A glutamate projected from one helix of the target, a negative charge beside a strip of valines and leucines and a pair of glycines. This was the binding site on a DNA-binding MarR family transcriptional regulator from Actinomycetes. All structures here were computed, and every effect on binding came from a model's assessment of the interface rather than from measurement.

Target: MPATFSHTPSTLYMVKQLELAIRAVLDDVLRPYGITAPQYTALTALAARDGLTSAQLARRSFVTPQTMHEQVITLERAGLVSRDKDATNRRILLIHLTPLGRERMRACAGVVSELEGLVEGVMSPEELTAFRDRLERAHQAVAPVARGTAAPTA

Starting 88-residue minibinder: SETEAEVMAEFEEIGRLLKELQALVNESEAQGGGKDPALNRRIERAIRKLERKLRRRHRKASKKHMAHVRLLEAQFENLQKRYARTQQ

Computed backbone of the complex, before any changes:
């Protein structure tokens, strides 16, 4: 049995610590670009898939629908996103990344890449591959349970 | 004083040099370290260049950009530690 401190952090706590540290650094380096880490996450989600509802964006950004509503208003006032009615259901507003929003994401891509490099730079390429695999597998095990309908999909 | 564009260009160059250094350190580790004088010379040259550029950036950086400088310095420091381990 290995000798450890009686307060060795759990895996869940370690993941939380890493996420919070990454968020803090991201907030600091993004400040010159006028966006926060949660806003960057939302913009990243829109860059990956444009035309999301506020609820969809909230889920992808790990915030409540009310928080996302406030963020969308702020981002729209800054000209980084726009809202348009869905062509197939005009009661639904879809959020789009504007050309200015795309430019802003491109402008800060370098510093975000540097943060990625800091995390990756503590391990060899083989270790990084294994780390990513383990993260992906853990996420796939937990995410269905979090959705509350995660009985094994038939 | 420096323009914003000049500052951003230097950040991009330092980032490129860090990726280059990381690749060289990865190669050193894959070889078991310490055995390839040509590789060691390339790594040490890259380290000296990055040290000069980062020192300059730290001195000249406005408050606006200091977080970015610290991020690059942290990345560099980690790579130096990894390289030092290959030389033991």
């Amino acid at each position: 049995m290995p000798a450890t401190f009686s307060h060795t952090p759990s895996t869940l706590y370690m993941v939380k610590q890493l996420e919070l540290a990454i968020r803090a650094v991201l907030d600091d380096v993004l400040r010159p670009y006028g966006i926060t880490a949660p806003q960057y996450t939302a913009l990243t989600a829109l860059a990956a898939r444009d035309g999301l509802t506020s609820a969809q964006l909230a889920r992808r950004s790990f915030v409540t629908p009310q928080t996302m509503h406030e963020q969308v208003i702020t981002l729209e006032r800054a000209g980084l996103v726009s809202r348009d009615k869905d062509a197939t259901n005009r009661r639904i507003l879809l959020i789009h990344l504007t050309p200015l929003g795309r430019e802003r994401m491109r402008a800060c891509a370098g510093v975000v890449s540097e943060l990625e490099g800091l995390v990756e730079g503590v391990m060899s390429p083989e270790e990084l591959t294994a780390f990513r695999d383990r993260l992906e597998r853990a996420h796939q095990a937990v995410a269905p349970v979090a959705r509350g309908t995660a009985a094994p999909t038939a | 004083s420096e323009t914003e564009a000049e500052v951003m260009a230097e950040f991009e160059e330092i980032g490129r040099l860090l990726k280059e250094l990381q690749a060289l350190v990865n190669e050193s580790e894959a070889q078991g370290g310490g055995k390839d004088p040509a590789l060691n010379r390339r790594i040490e040259r890259a380290i000296r260049k990055l040290e000069r550029k980062l020192r300059r950036r730290h001195r000249k950086a406005s408050k606006k950009h200091m977080a970015h400088v610290r991020l690059l310095e942290a990345q560099f420091e980690n790579l130096q530690k990894r390289y030092a381990r290959t030389q033991q």

The binder relied mostly on its third helix. Its Ala67 lay against the target's Asp28 and Val29, while its Leu71 met Leu115, Leu118 and that glutamate, Glu114. Farther along, binder Gln75 and Arg82 hydrogen-bonded to the target's backbone. Every mutation below was made in the binder.

## Variant 1

F11V+A67R was expected to be a far weaker binder than the starting design. Binder Phe11, on helix 1, had only grazed target Glu114, whereas Ala67 had rested on Asp28 and Val29. Arginine might have paired with the aspartate, but no reliable bound arrangement emerged. It may have fitted poorly there, or losing the phenylalanine may have loosened the binder's fold.

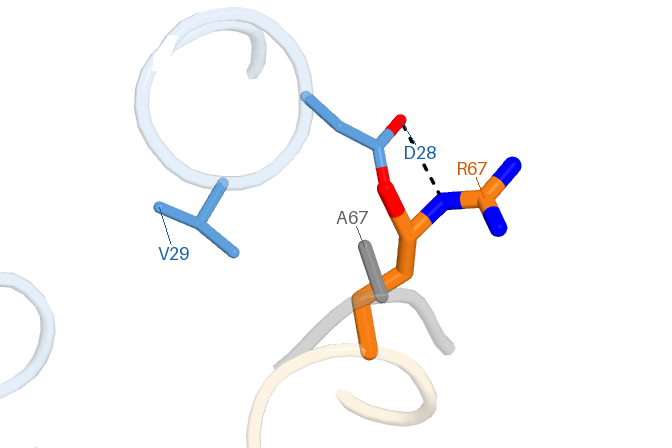
A67R near target Asp28 and Val29, with the old side chain gray, the new one orange and target residues blue. In every panel, a dashed line is a polar contact in that particular model; some don't hold up in repeat predictions, and the text doesn't count them.

## Variant 2

With A67L+L72T, predicted affinity was again far lower, and the model could not place the binder with confidence. Branched leucine may have crowded target Asp28 and Val29. Threonine also replaced a leucine lying against Glu114 with a residue less suited to helices, so either mutation could have contributed.

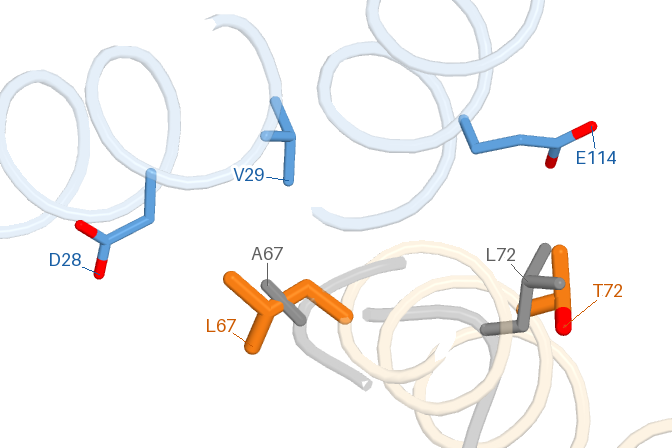
A67L+L72T with target Asp28, Val29 and Glu114.

## Variant 3

E10D+H68R gave higher predicted affinity and became the best design so far. Binder position 10 had no lasting target contact in either form. On helix 3, Arg68 preserved the histidine's contact with target Val111 and added a salt bridge to Glu114. This was the likelier source of the gain, since arginine can lay its hydrocarbon stem on a valine while its charged tip reaches an acid.

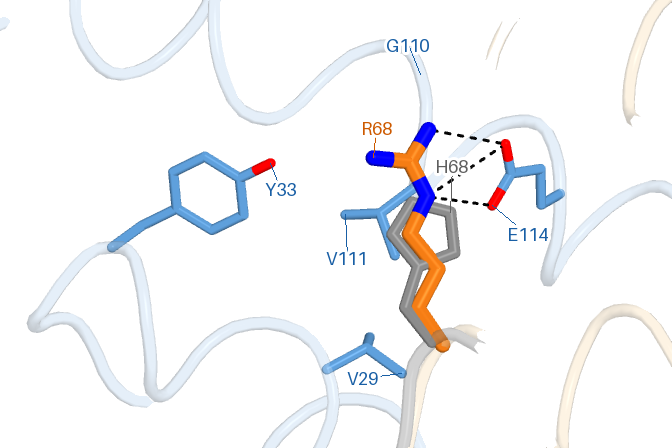
H68R among target Val29, Tyr33, Val111 and Glu114.

## Variant 4

Predicted affinity fell steeply with E29Q+L71F, which yielded no dependable model of the complex. Binder Glu29 had merely brushed target Ser124, but Leu71 had sat centrally against Glu114, Leu115 and Leu118. A rigid aromatic ring may not have fitted the space that leucine filled.

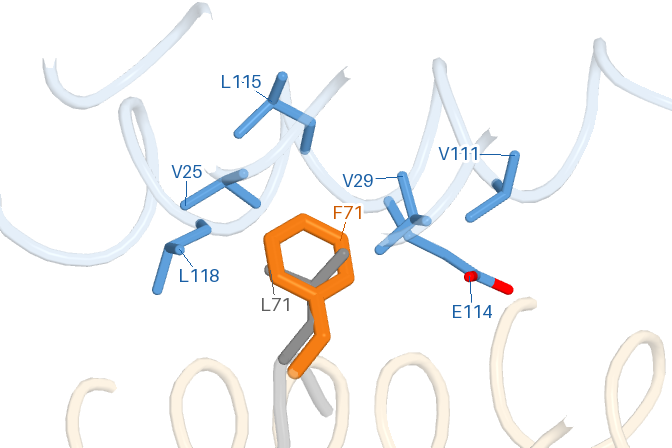
L71F surrounded by target Val111, Glu114, Leu115 and Leu118.

## Variant 5

K64F+L72R was expected to be a weaker binder than the best design so far. Binder Phe64 rested on target Pro32, as the lysine had. Arg72 added a salt bridge to Glu114, and Arg68 now leaned on that glutamate too. The extra contacts did not explain the decline, though Glu114 already had a charged partner and may have gained little from another.

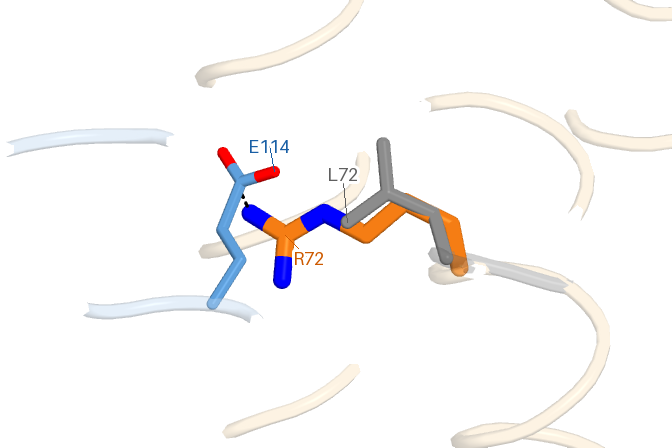
L72R beside target Glu114.

## Variant 6

For K64Y+Q75E, predicted affinity was lower. Binder Tyr64 gained a hydrogen bond to the backbone of target Pro32. Glu75 stayed on Gly117 and Leu118 but lost the glutamine's hydrogen bond to the Glu114 backbone. Placing a negative charge on this nonpolar patch, near an acid, was plausibly costly.

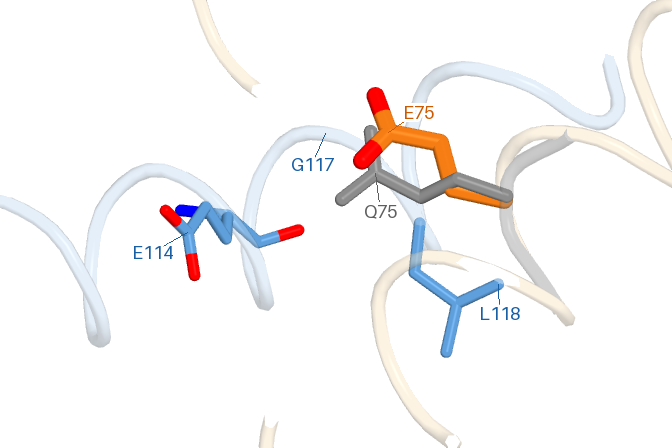
Q75E with target Glu114, Gly117 and Leu118.

## Variant 7

K19E+L72M also came out lower in predicted affinity. Binder position 19 still only skimmed target Ser113, and Met72 lay against Glu114 much as leucine had. The contacts offered no explanation, although turning lysine into glutamate may have been unfavorable facing an acidic helix.

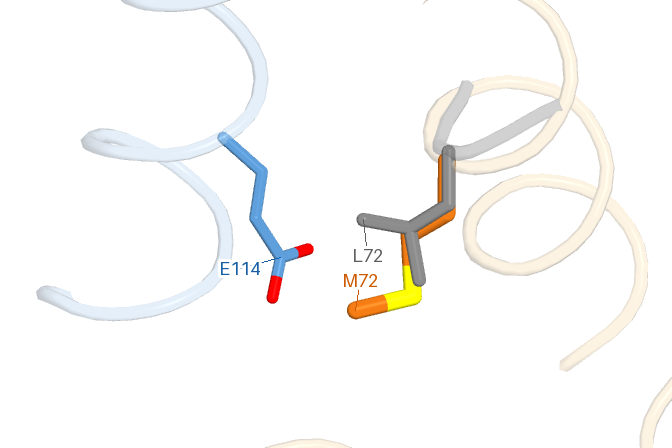
L72M next to target Glu114.

## Variant 8

Q22R was expected to be a stronger binder, and it became the best design so far. On binder helix 1, Gln22 had hardly reached target Gly117 and Gly121. The longer arginine settled against Glu120 and Gly121 and formed a salt bridge with Glu120. As the sole mutation it accounted for the gain, probably by engaging a previously unused acid.

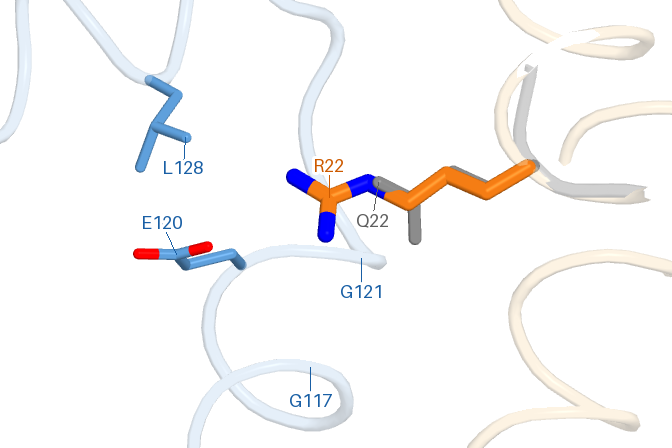
Q22R near target Gly117, Glu120 and Gly121.

## Variant 9

L72N left predicted affinity essentially unchanged and was not kept. Binder Leu72 had lain against target Glu114, which the asparagine scarcely touched. That contact therefore seemed to contribute little, hinting that the earlier losses involving position 72 owed something to the accompanying mutations.

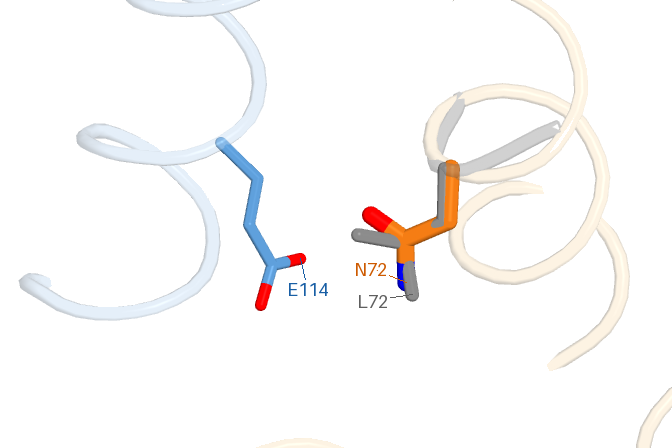
L72N alongside target Glu114.

## Variant 10

R22Q+H58R lowered predicted affinity. Binder position 58, on helix 2, made no consistent target contact before or after. Restoring Gln22 removed the salt bridge to target Glu120, and binder Gln75 also lost its hydrogen bond to the Glu114 backbone. The result agreed with the benefit seen for Arg22 alone.

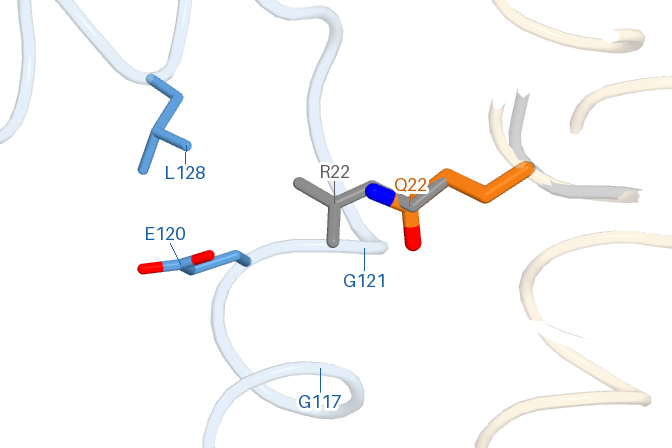
R22Q with target Gly117, Glu120 and Gly121.

## Variant 11

A67Y+L79Y was expected to be a weaker binder. Binder Tyr79 lay on target Gly121, which leucine had only grazed, but Tyr67 kept Asp28 while losing Val29. Every replacement of Ala67 had now accompanied a decline, suggesting that alanine fitted best, though none was tested alone. Size was not the whole story, since this variant still docked despite its bulky tyrosine.

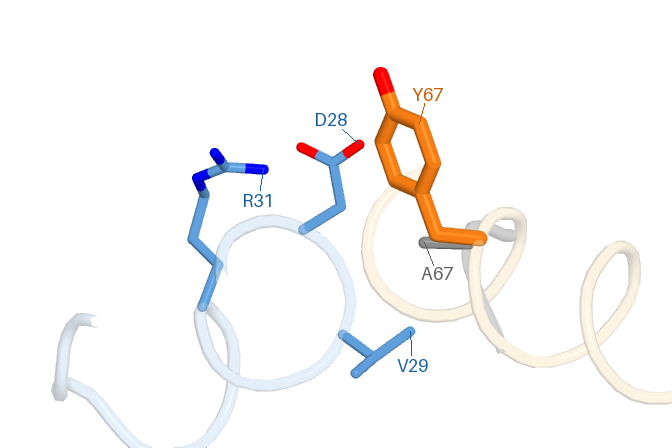
A67Y near target Asp28, Val29 and Arg31.

## Variant 12

Predicted affinity dropped with E29Q+R82N. Binder position 29 remained at the fringe, near target Ser124. Arg82 had hydrogen-bonded to the backbone of Gly121 and Met123 and rested on Val122, whereas the shorter asparagine kept only the Gly121 bond. Reach into this loop apparently mattered. Because Gln29 allowed docking here, Phe71 also became the likelier cause of the loss in variant 4.

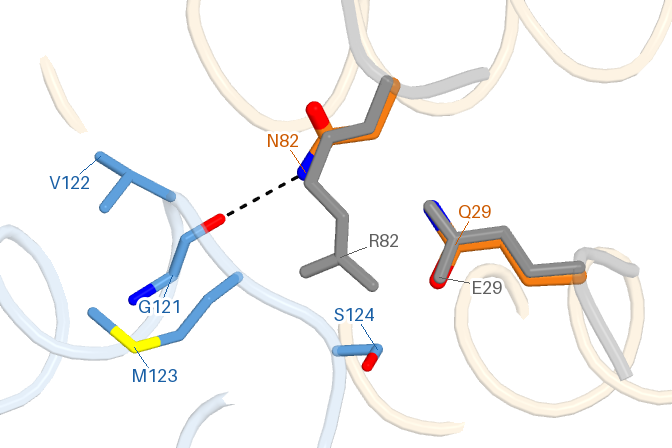
E29Q+R82N with target Gly121, Val122, Met123 and Ser124.

## Variant 13

A74Q+Q75L had higher predicted affinity and took over as the best design so far. Binder Gln74 touched target Leu118, as alanine had. Leu75 gave up the hydrogen bond to the Glu114 backbone but stayed on Gly117 and Leu118. Glycine leaves a helix surface open, so a nonpolar side chain may have fitted closely there, and the longer Gln74 may have covered more of Leu118. Their contributions could not be separated, but the hydrogen bond proved dispensable in this combination.

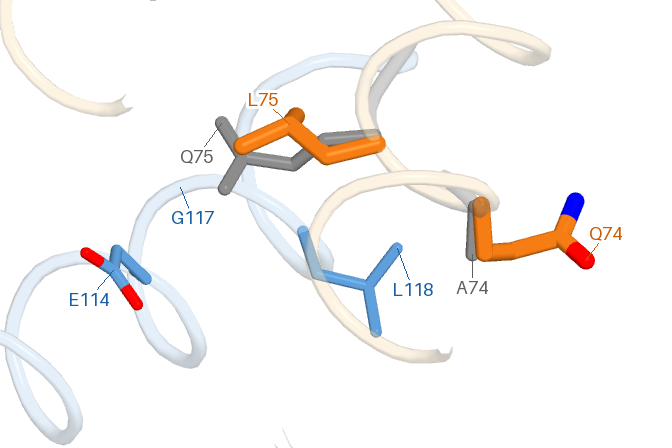
A74Q+Q75L with target Glu114, Gly117 and Leu118.

## Variant 14

L75I+R82Q was expected to be a much weaker binder. Isoleucine, which branches closer to the backbone than leucine, touched target Glu114 and Leu118 and left Gly117. Gln82 had no sustained hold on the target. On binder helix 1, Arg22 lost Glu120, and Lys19 lost a hydrogen bond it had by then formed with Ser113. Such scattered losses suggested that the whole binder had shifted.

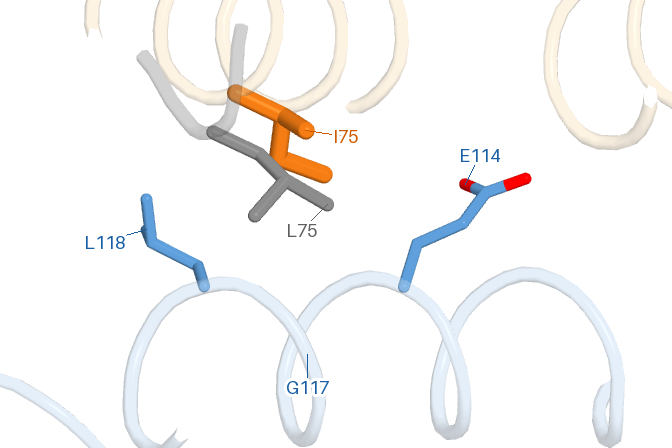
L75I beside target Glu114, Gly117 and Leu118.

## Variant 15

With R68H+Q74A, predicted affinity was far lower. Binder His68 touched target Val111 and Glu114, but a hydrogen bond replaced the salt bridge, while Ala74 stayed on Leu118. Elsewhere, binder Lys19 lost its bond to Ser113, Arg22 left Gly121, and Asn78 left Val122. The outcome supported keeping Arg68 and Gln74 without showing which mattered more.

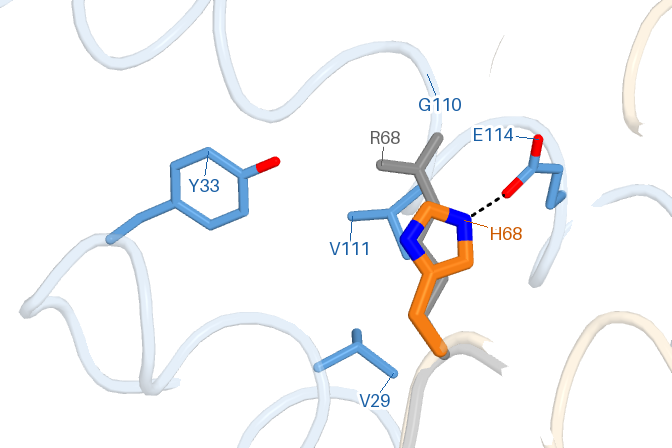
R68H among target Val29, Tyr33, Val111 and Glu114.

## What the predictions favored

The overall best was variant 13, carrying E10D+Q22R+H68R+A74Q+Q75L. Its predicted affinity was far higher than that of the starting design, and its interface was modelled with confidence.

Final sequence: SETEAEVMADFEEIGRLLKELRALVNESEAQGGGKDPALNRRIERAIRKLERKLRRRHRKASKKHMARVRLLEQLFENLQKRYARTQQ

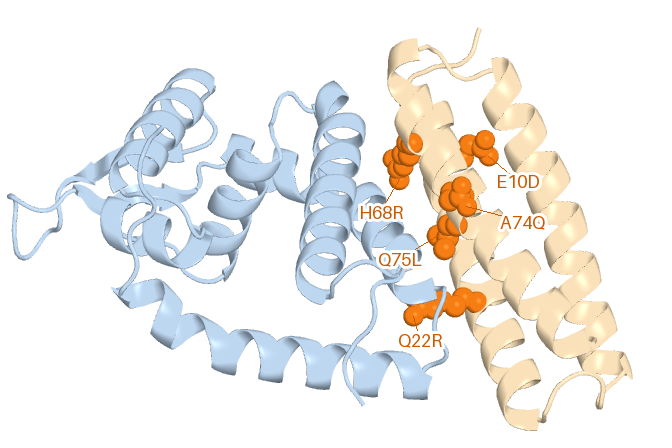
The final complex, with the target pale blue, the binder pale orange and side chains that differ from the start as orange spheres.

The predictions favored a nonpolar center bordered by long, positively charged side chains. At the center, binder Leu71 covered target Leu115 and Leu118, Leu75 lay over Gly117 and Leu118, and Gln74 sat alongside. Small Ala67 suited the approach to Asp28 and Val29.

Around that center, binder Arg22 paired with target Glu120, the clearest individual gain, and Arg68 paired with Glu114 while resting on Val111. Arg82 reached the backbone of Gly121 and Met123, and Lys19 bonded to Ser113. Position 72 tolerated asparagine, and an arginine there showed no benefit alongside K64F.

The changes to avoid, with the caution that each was tested in a pair, were larger residues at binder position 67, aromatic rings at 64 or 71, isoleucine at 75, shorter side chains at 68 or 82, and negative charge at 19 or 75, facing the target's acidic helix.